The starting design was an antibody Fv that found no well-defined placement on its target, a GNAT-family acetyltransferase from Weissella (possibly one domain of it). All structures and binding effects here were predicted by computation, not measured in a laboratory. Residues are numbered sequentially along each chain.

Target: MITLVDWSDEQQRERVLALWLQTNTVTHDFIPSEYWQKMYPMVSDLMADATIYVYWQDNQIIGFIGLMETYIAGIFVDSKHQNQGVGYQLIQYVQNKTAVLDLSVYALNEPAWRFYERQGFKIVSENLDDAVGEIEYQMHWAR

Starting design: VH: EVQLLESGGGLVQPGGSLRLSCAASGFWPRFSLMNWVRQAPGKGLEWVSSISLSRQKTYYADSVKGRFTISRDNSKNTLYLQMNSLRAEDTAVYYCAGATFFLFFDVWGQGTTVTVSS VL: DIQMTQSPSSLSASVGDRVTITCRSSQRISFFLNWYQQKPGKAPKLLIFVASNLRSGVPSRFRGSGSETDFTLTISGLQPEDSATYYCQQPLSIPWTFGGGTKVEIK

Backbone model:
């Protein structure tokens, strides 16, 4: 179901990184995909310090949620398994483990911040991401 | 918007120590790395050091490795650079900068000046 | 380390001129090159990222081009406020390195 990732297990580590790469390539399509591939070693090194919970289905990792302390750095779900409640279950899992959570999400990504609102997150501020010219919401949840 | 403000610069003798601070206002966890970049008088830009959001990954230019220590205090939204064993070539304006996507220095402070002179 | 070489180191041009600044890397860096503008007494400001993408709010007279090892920043129709020093920078591998800068002055 949901477990803490074993980062020493190469198969789990590579699967998490593959999901990360897949999602970022699709989500940030204005950045060339080769950027994400070139940054892969640095991202792998930084992820080793994160708390990562993985969602298992049919003996395969199909999603994960990454945390830096109480900050949700991202929720990643395999494109073939979206809309099956995986993201919801990952969020509920971490909400049971902490008193507060924070995240950032672009205002234009309405499905994402509506999803977080349904999980009890509230928009508490916004900032312009000057480099790409997009408004970014800061969202907060507390038990 | 995130704003960055450096402080702690000054005049120090060779071999001395100085600690720079960079106060962040706004939501700084959006930066995957916080960074120090310096500029010697009349010279170009030089990356000095970076620290990850988790504080567990730190990176240093060879010219400062072993002498400088980057750190951050999340309760104070403050980035630090502890500079020890200072040399004349460390004389520069020191900027803090935030990077998103590990790609470019998006937001910069206004800089603080360090002068190492006997 | 990846060395970044800019040319010219300085230039002087008139308002309305077309100005070209080049940046060459010692290794192939694909499209991973950024351009910054720095005015005297101020911090650098991002102009262009990933070779050719203008940062939001940057005037369209600025254009970035190139790939691999050879990159160009072009200012078409130079304006008085473009008087500054311009730096290229590679974000591909640590240490992240900058070019030596190109000072653009208005005649």

## Variant 1

Heavy-chain F31K + light-chain I94F was expected to enhance affinity and became the baseline. The Fv now settled into place, with light-chain Phe94 in CDR-L3 against the target's helical Met42 and heavy-chain Lys31 making no lasting contact. Aromatic rings pack well on methionine, though either swap could have driven the gain.

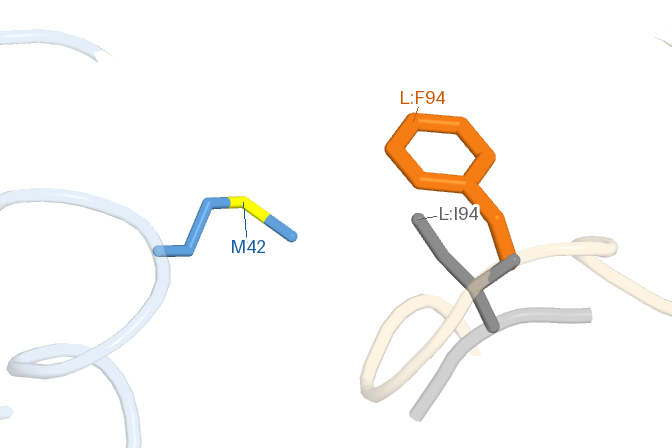
Light-chain I94F beside target Met42, with the old side chain gray, the new one orange and target residues blue. Throughout, dashed lines are the polar contacts of just the one model drawn; the text goes by what most predictions agree on, which may be fewer bonds.

## Variant 2

Heavy-chain R55W + F102L + light-chain W96L was expected to reduce affinity sharply, and no reliable placement remained. Heavy-chain Arg55 had formed a salt bridge with target Glu69, which tryptophan cannot do. The leucines replaced heavy-chain Phe102, which had packed against target His28 and Trp36, and light-chain Trp96, which had grazed target Met42.

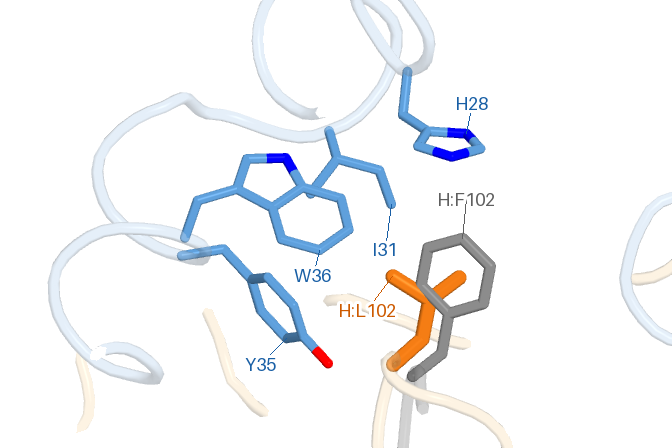
Heavy-chain F102L with target His28, Ile31, Tyr35 and Trp36.

## Variant 3

A large drop in affinity was expected from heavy-chain R30Y + F101L + light-chain F32Y. The pose became uncertain. Heavy-chain Arg30 had paired with target Glu136, and heavy-chain Phe101 had rested on target His28 and Trp36. Light-chain Tyr32 added a hydroxyl to a ring already against target Tyr35, Lys38 and Met39, so crowding and lost charge were both plausible causes.

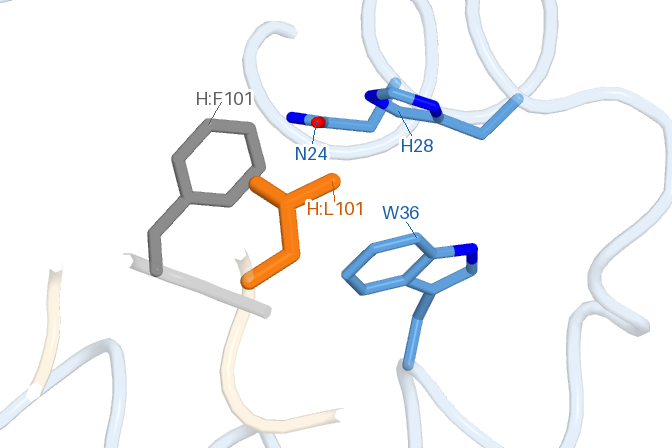
Heavy-chain F101L with target Asn24, His28 and Trp36.

## Variant 4

Heavy-chain W28Q + light-chain S30Q was expected to reduce affinity greatly, leaving the Fv without a settled position. Light-chain Ser30 had hydrogen-bonded to target Glu34, and glutamine may have been too long for that spot. Heavy-chain Trp28 had no persistent target contact to lose.

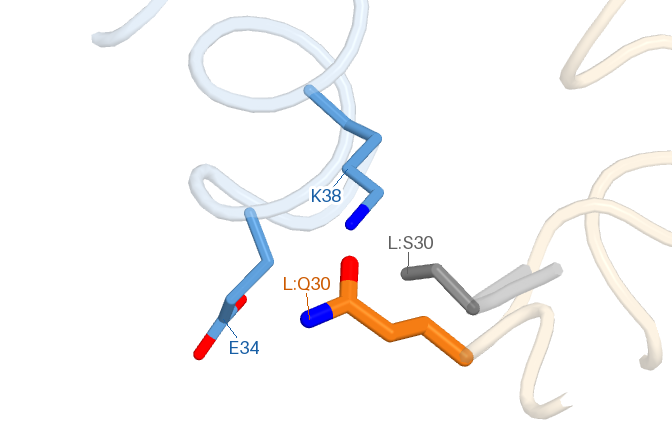
Light-chain S30Q with target Glu34 and Lys38.

## Variant 5

For heavy-chain P29F + light-chain F31P, expected affinity fell steeply. No dependable pose emerged. Heavy-chain Pro29 had lain against target Tyr71, and light-chain Phe31 against target Pro32 and Glu34. Adding or removing proline changes backbone freedom, so either loop may have been reshaped.

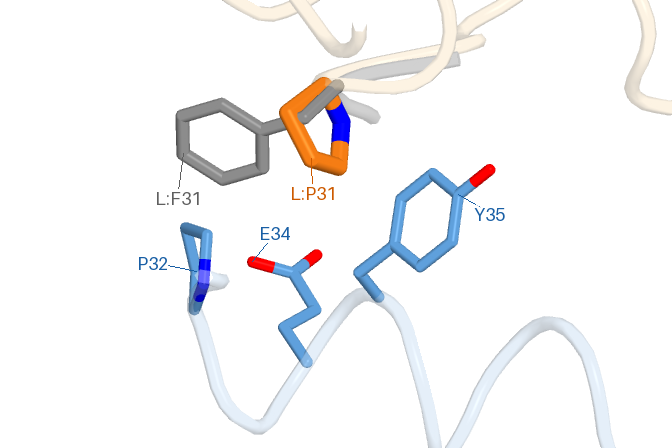
Light-chain F31P, laid onto the earlier design's pose, with target Pro32, Glu34 and Tyr35.

## Variant 6

Light-chain F32A was expected to enhance affinity greatly and became the baseline. In CDR-L1, Phe32 had touched target Tyr35, Lys38 and Met39, whereas alanine kept only Tyr35. Heavy-chain Gln56 stopped packing on target Asp49, but heavy-chain Leu33, Ser52 and Lys57 gained, respectively, packing with target Leu46, a hydrogen bond to Asp49 and a salt bridge with Asp45. The bulky ring had probably kept the Fv from seating well.

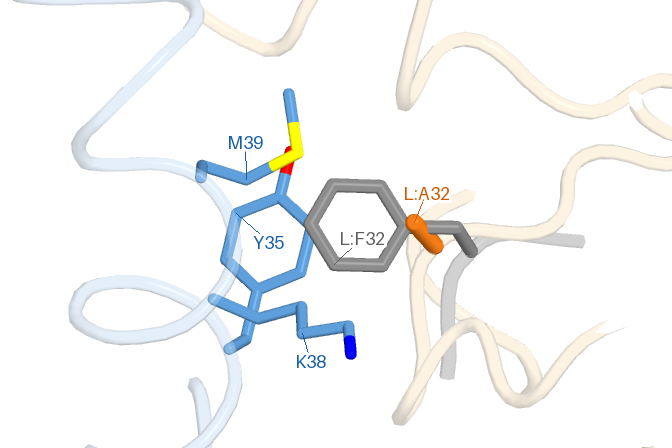
Light-chain F32A with target Tyr35, Lys38 and Met39.

## Variant 7

Heavy-chain F101Q + L103F + light-chain F31L was expected to enhance affinity, and all were carried forward. In CDR-H3, Leu103 had reached only target Met39, while Phe103 also covered Met42, Val43 and Leu46, a hydrophobic helical patch suited to a broad ring.

This may have outweighed losses elsewhere. Heavy-chain Gln101 only brushed target His28 and Trp36, light-chain Leu31 retained just target Pro32, and light-chain Arg28 lost a backbone hydrogen bond with target Lys38.

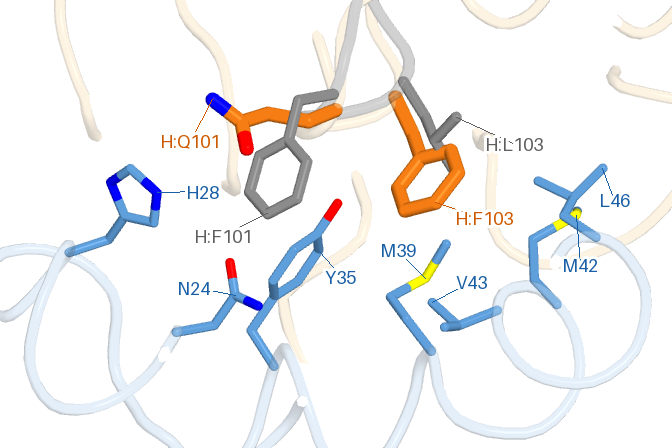
Heavy-chain L103F and F101Q with target Asn24, His28, Tyr35, Met39, Met42, Val43 and Leu46.

## Variant 8

Lower affinity was expected for heavy-chain F104V + light-chain N53F + R55Y. Light-chain Phe53 gained packing on target Phe30, Ile31 and Pro32. However, light-chain Tyr55 could not keep arginine's salt bridge to target Asp130, heavy-chain Val104 lost target Ala131, and light-chain Ser56 lost its backbone hydrogen bond to that alanine. The added packing apparently did not repay a weaker hold on this acidic loop.

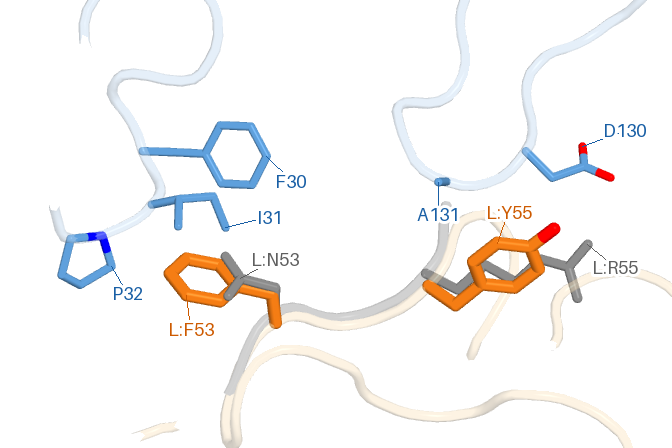
Light-chain R55Y and N53F with target Phe30, Ile31, Pro32, Asp130 and Ala131.

## Variant 9

Heavy-chain F102I was expected to leave affinity about the same, so the baseline stood. Isoleucine lost target Phe30 but preserved packing on His28, Ile31 and Trp36 and the backbone hydrogen bond to Tyr35. This pocket did not seem to require an aromatic ring.

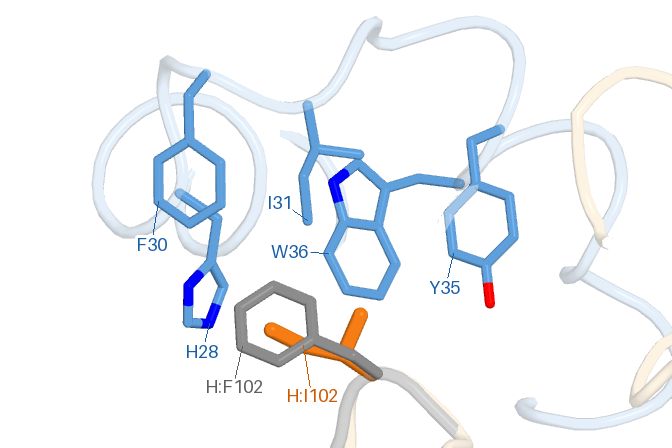
Heavy-chain F102I with target His28, Phe30, Ile31, Tyr35 and Trp36.

## Variant 10

With heavy-chain S54T + Q56R, affinity was expected to rise, making this the baseline. In CDR-H2, Thr54 kept serine's hydrogen bond to target Asp49 and added packing on Asp49 and Met68. Gln56 had only skimmed that aspartate, whereas Arg56 formed a salt bridge with it and hydrogen-bonded to its backbone. The extra methyl and the positive charge could each have helped.

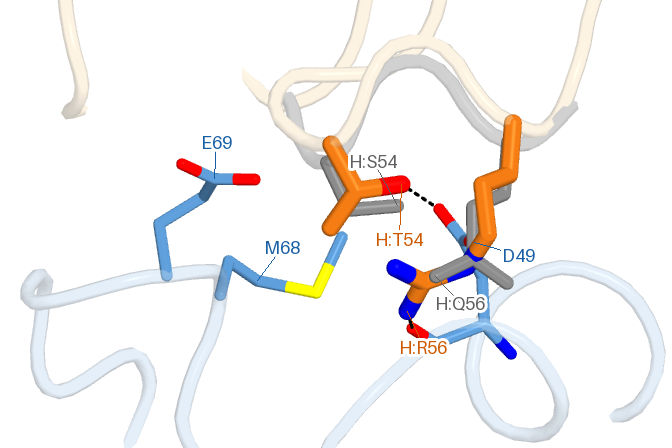
Heavy-chain S54T and Q56R with target Asp49, Met68 and Glu69.

## Variant 11

No real change in affinity was expected from heavy-chain S52T + light-chain S93Q, and neither was kept. Heavy-chain Thr52 preserved the hydroxyl and its hydrogen bond to target Asp49. Light-chain Gln93, like the serine, hardly reached target Met42.

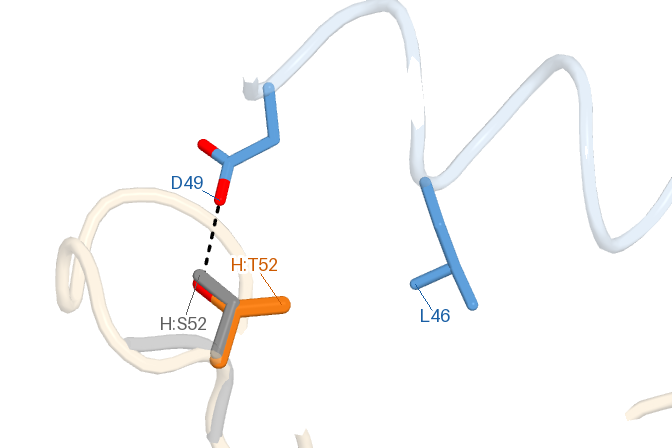
Heavy-chain S52T with target Leu46 and Asp49.

## Variant 12

Heavy-chain R56H + light-chain A32Y + L54F was expected to reduce affinity severely. The placement became unreliable. Heavy-chain His56, shorter and mostly neutral, was a poor substitute for arginine's salt bridge to target Asp49. Light-chain Tyr32 restored bulk beside target Tyr35, where trimming had helped. Light-chain Leu54 had only grazed target Ala131.

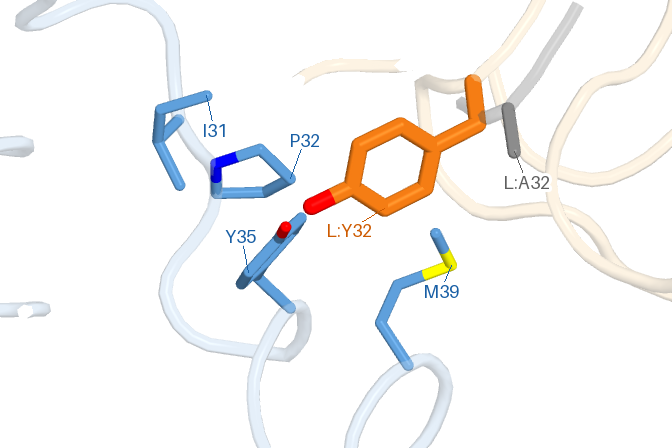
Light-chain A32Y with target Ile31, Pro32, Tyr35 and Met39.

## Variant 13

Heavy-chain S52G + Y59V + F102W was expected to reduce affinity. Trp102 kept phenylalanine's contacts and also reached target Phe30 and Val132. Gly52 and Val59, lacking hydroxyls, lost the hydrogen bonds to target Asp49 and Asp45, respectively. Those losses may have dominated, though tryptophan was not tested alone.

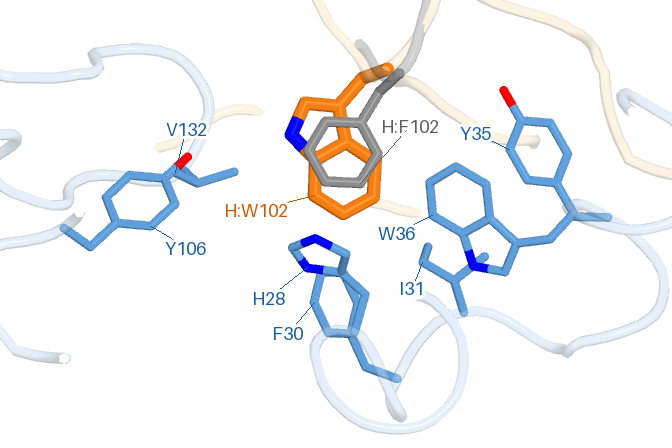
Heavy-chain F102W with target His28, Phe30, Ile31, Tyr35, Trp36, Tyr106 and Val132.

## Variant 14

On its own, light-chain S30P lowered the expected affinity. Proline packed against target Glu34 and Lys38 but could not donate the hydrogen bond that serine had made to Glu34. Together with the earlier glutamine variant, this suggested a preference for a short polar side chain.

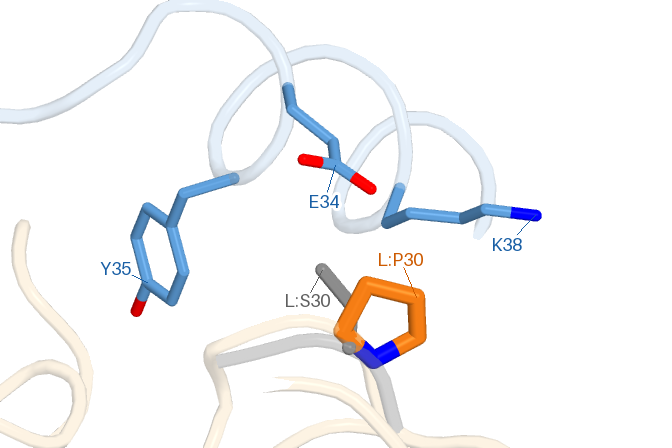
Light-chain S30P with target Glu34, Tyr35 and Lys38.

## Variant 15

A loss of affinity was expected with heavy-chain L53P + light-chain W96F. Heavy-chain Leu53 had spanned Met68 and Tyr71 on the target's strands, but proline reached only Met68. Light-chain Phe96 still packed on target Met42. Heavy-chain Arg30 gained a salt bridge to target Asp102, apparently too little to offset the smaller hydrophobic side chains.

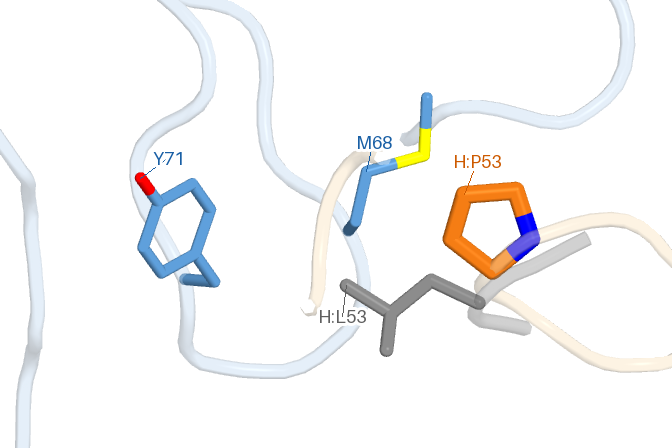
Heavy-chain L53P with target Met68 and Tyr71.

## Variant 16

Heavy-chain P29L left expected affinity essentially unchanged and was not adopted. Leucine rested on target Tyr71 as proline had, suggesting that a modest nonpolar side chain sufficed here without proline's rigidity.

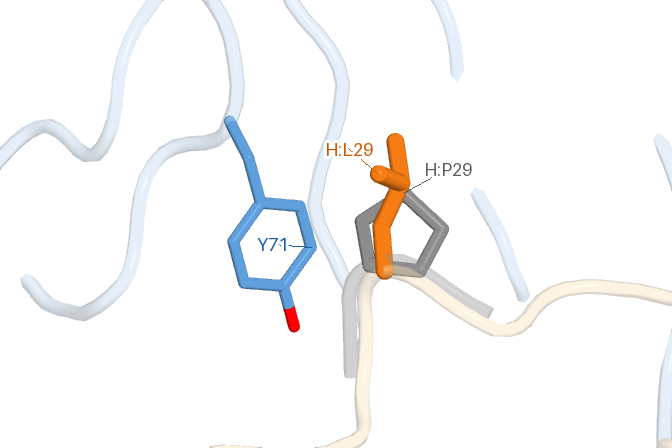
Heavy-chain P29L with target Tyr71.

## Variant 17

Heavy-chain R30K + R56P + F104D was expected to reduce affinity by a wide margin. Lys30 kept the salt bridge to target Glu136 and added one to Asp129. However, Pro56 lost target Asp49, as did the hydrogen bonds from heavy-chain Ser52 and Thr54, suggesting that CDR-H2 had shifted. Heavy-chain Asp104 gave up target Ala131 and put negative charge near an acidic loop.

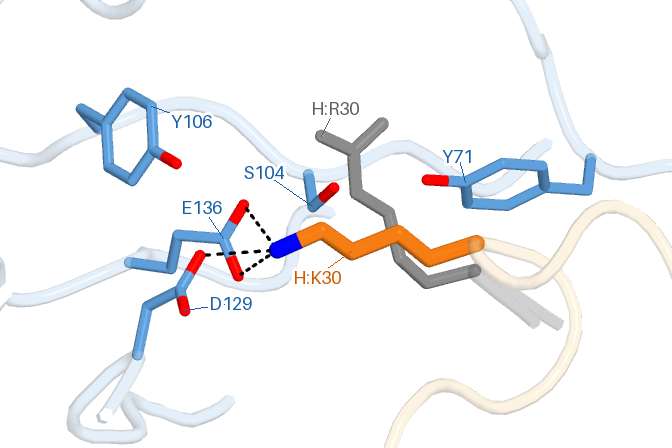
Heavy-chain R30K with target Tyr71, Ser104, Tyr106, Asp129 and Glu136.

## What the target wanted

Variant 10 was the best design, with a well-defined pose and far higher expected affinity than the start. It carried heavy-chain F31K + S54T + Q56R + F101Q + L103F and light-chain F31L + F32A + I94F.

Final design: VH: EVQLLESGGGLVQPGGSLRLSCAASGFWPRKSLMNWVRQAPGKGLEWVSSISLTRRKTYYADSVKGRFTISRDNSKNTLYLQMNSLRAEDTAVYYCAGATQFFFFDVWGQGTTVTVSS VL: DIQMTQSPSSLSASVGDRVTITCRSSQRISLALNWYQQKPGKAPKLLIFVASNLRSGVPSRFRGSGSETDFTLTISGLQPEDSATYYCQQPLSFPWTFGGGTKVEIK

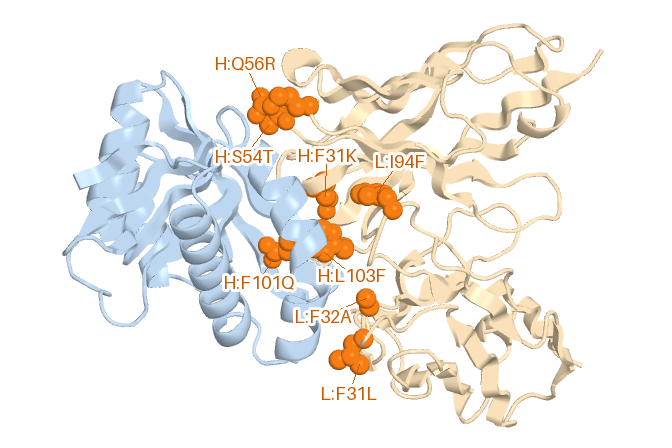
The whole final complex, with the target pale blue, the binder pale orange and side chains that differ from the start as orange spheres.

The predictions favored hydrophobic cover of the target's helices: heavy-chain Phe103 and light-chain Phe94 and Trp96 around Met42, and phenylalanine or isoleucine at heavy-chain 102 against His28 and Trp36. Heavy-chain Leu53 and proline or leucine at 29 covered target Tyr71, while heavy-chain Phe104 met target Ala131.

Around this core, the favored designs met the target's acids with hydroxyls and positive charges. Heavy-chain Ser52, Thr54 and Arg56 held Asp49, Lys57 and Tyr59 held Asp45, and Arg55 and Arg30 paired with Glu69 and Glu136. Light-chain Ser30 and Arg55 engaged target Glu34 and Asp130.

The clearest preferences, each isolated by a single swap, were for a small side chain at light-chain 32 and serine over proline at light-chain 30. More tentatively, the predictions argued against prolines in CDR-H2 and against trading hydrogen bonds or salt bridges for extra packing.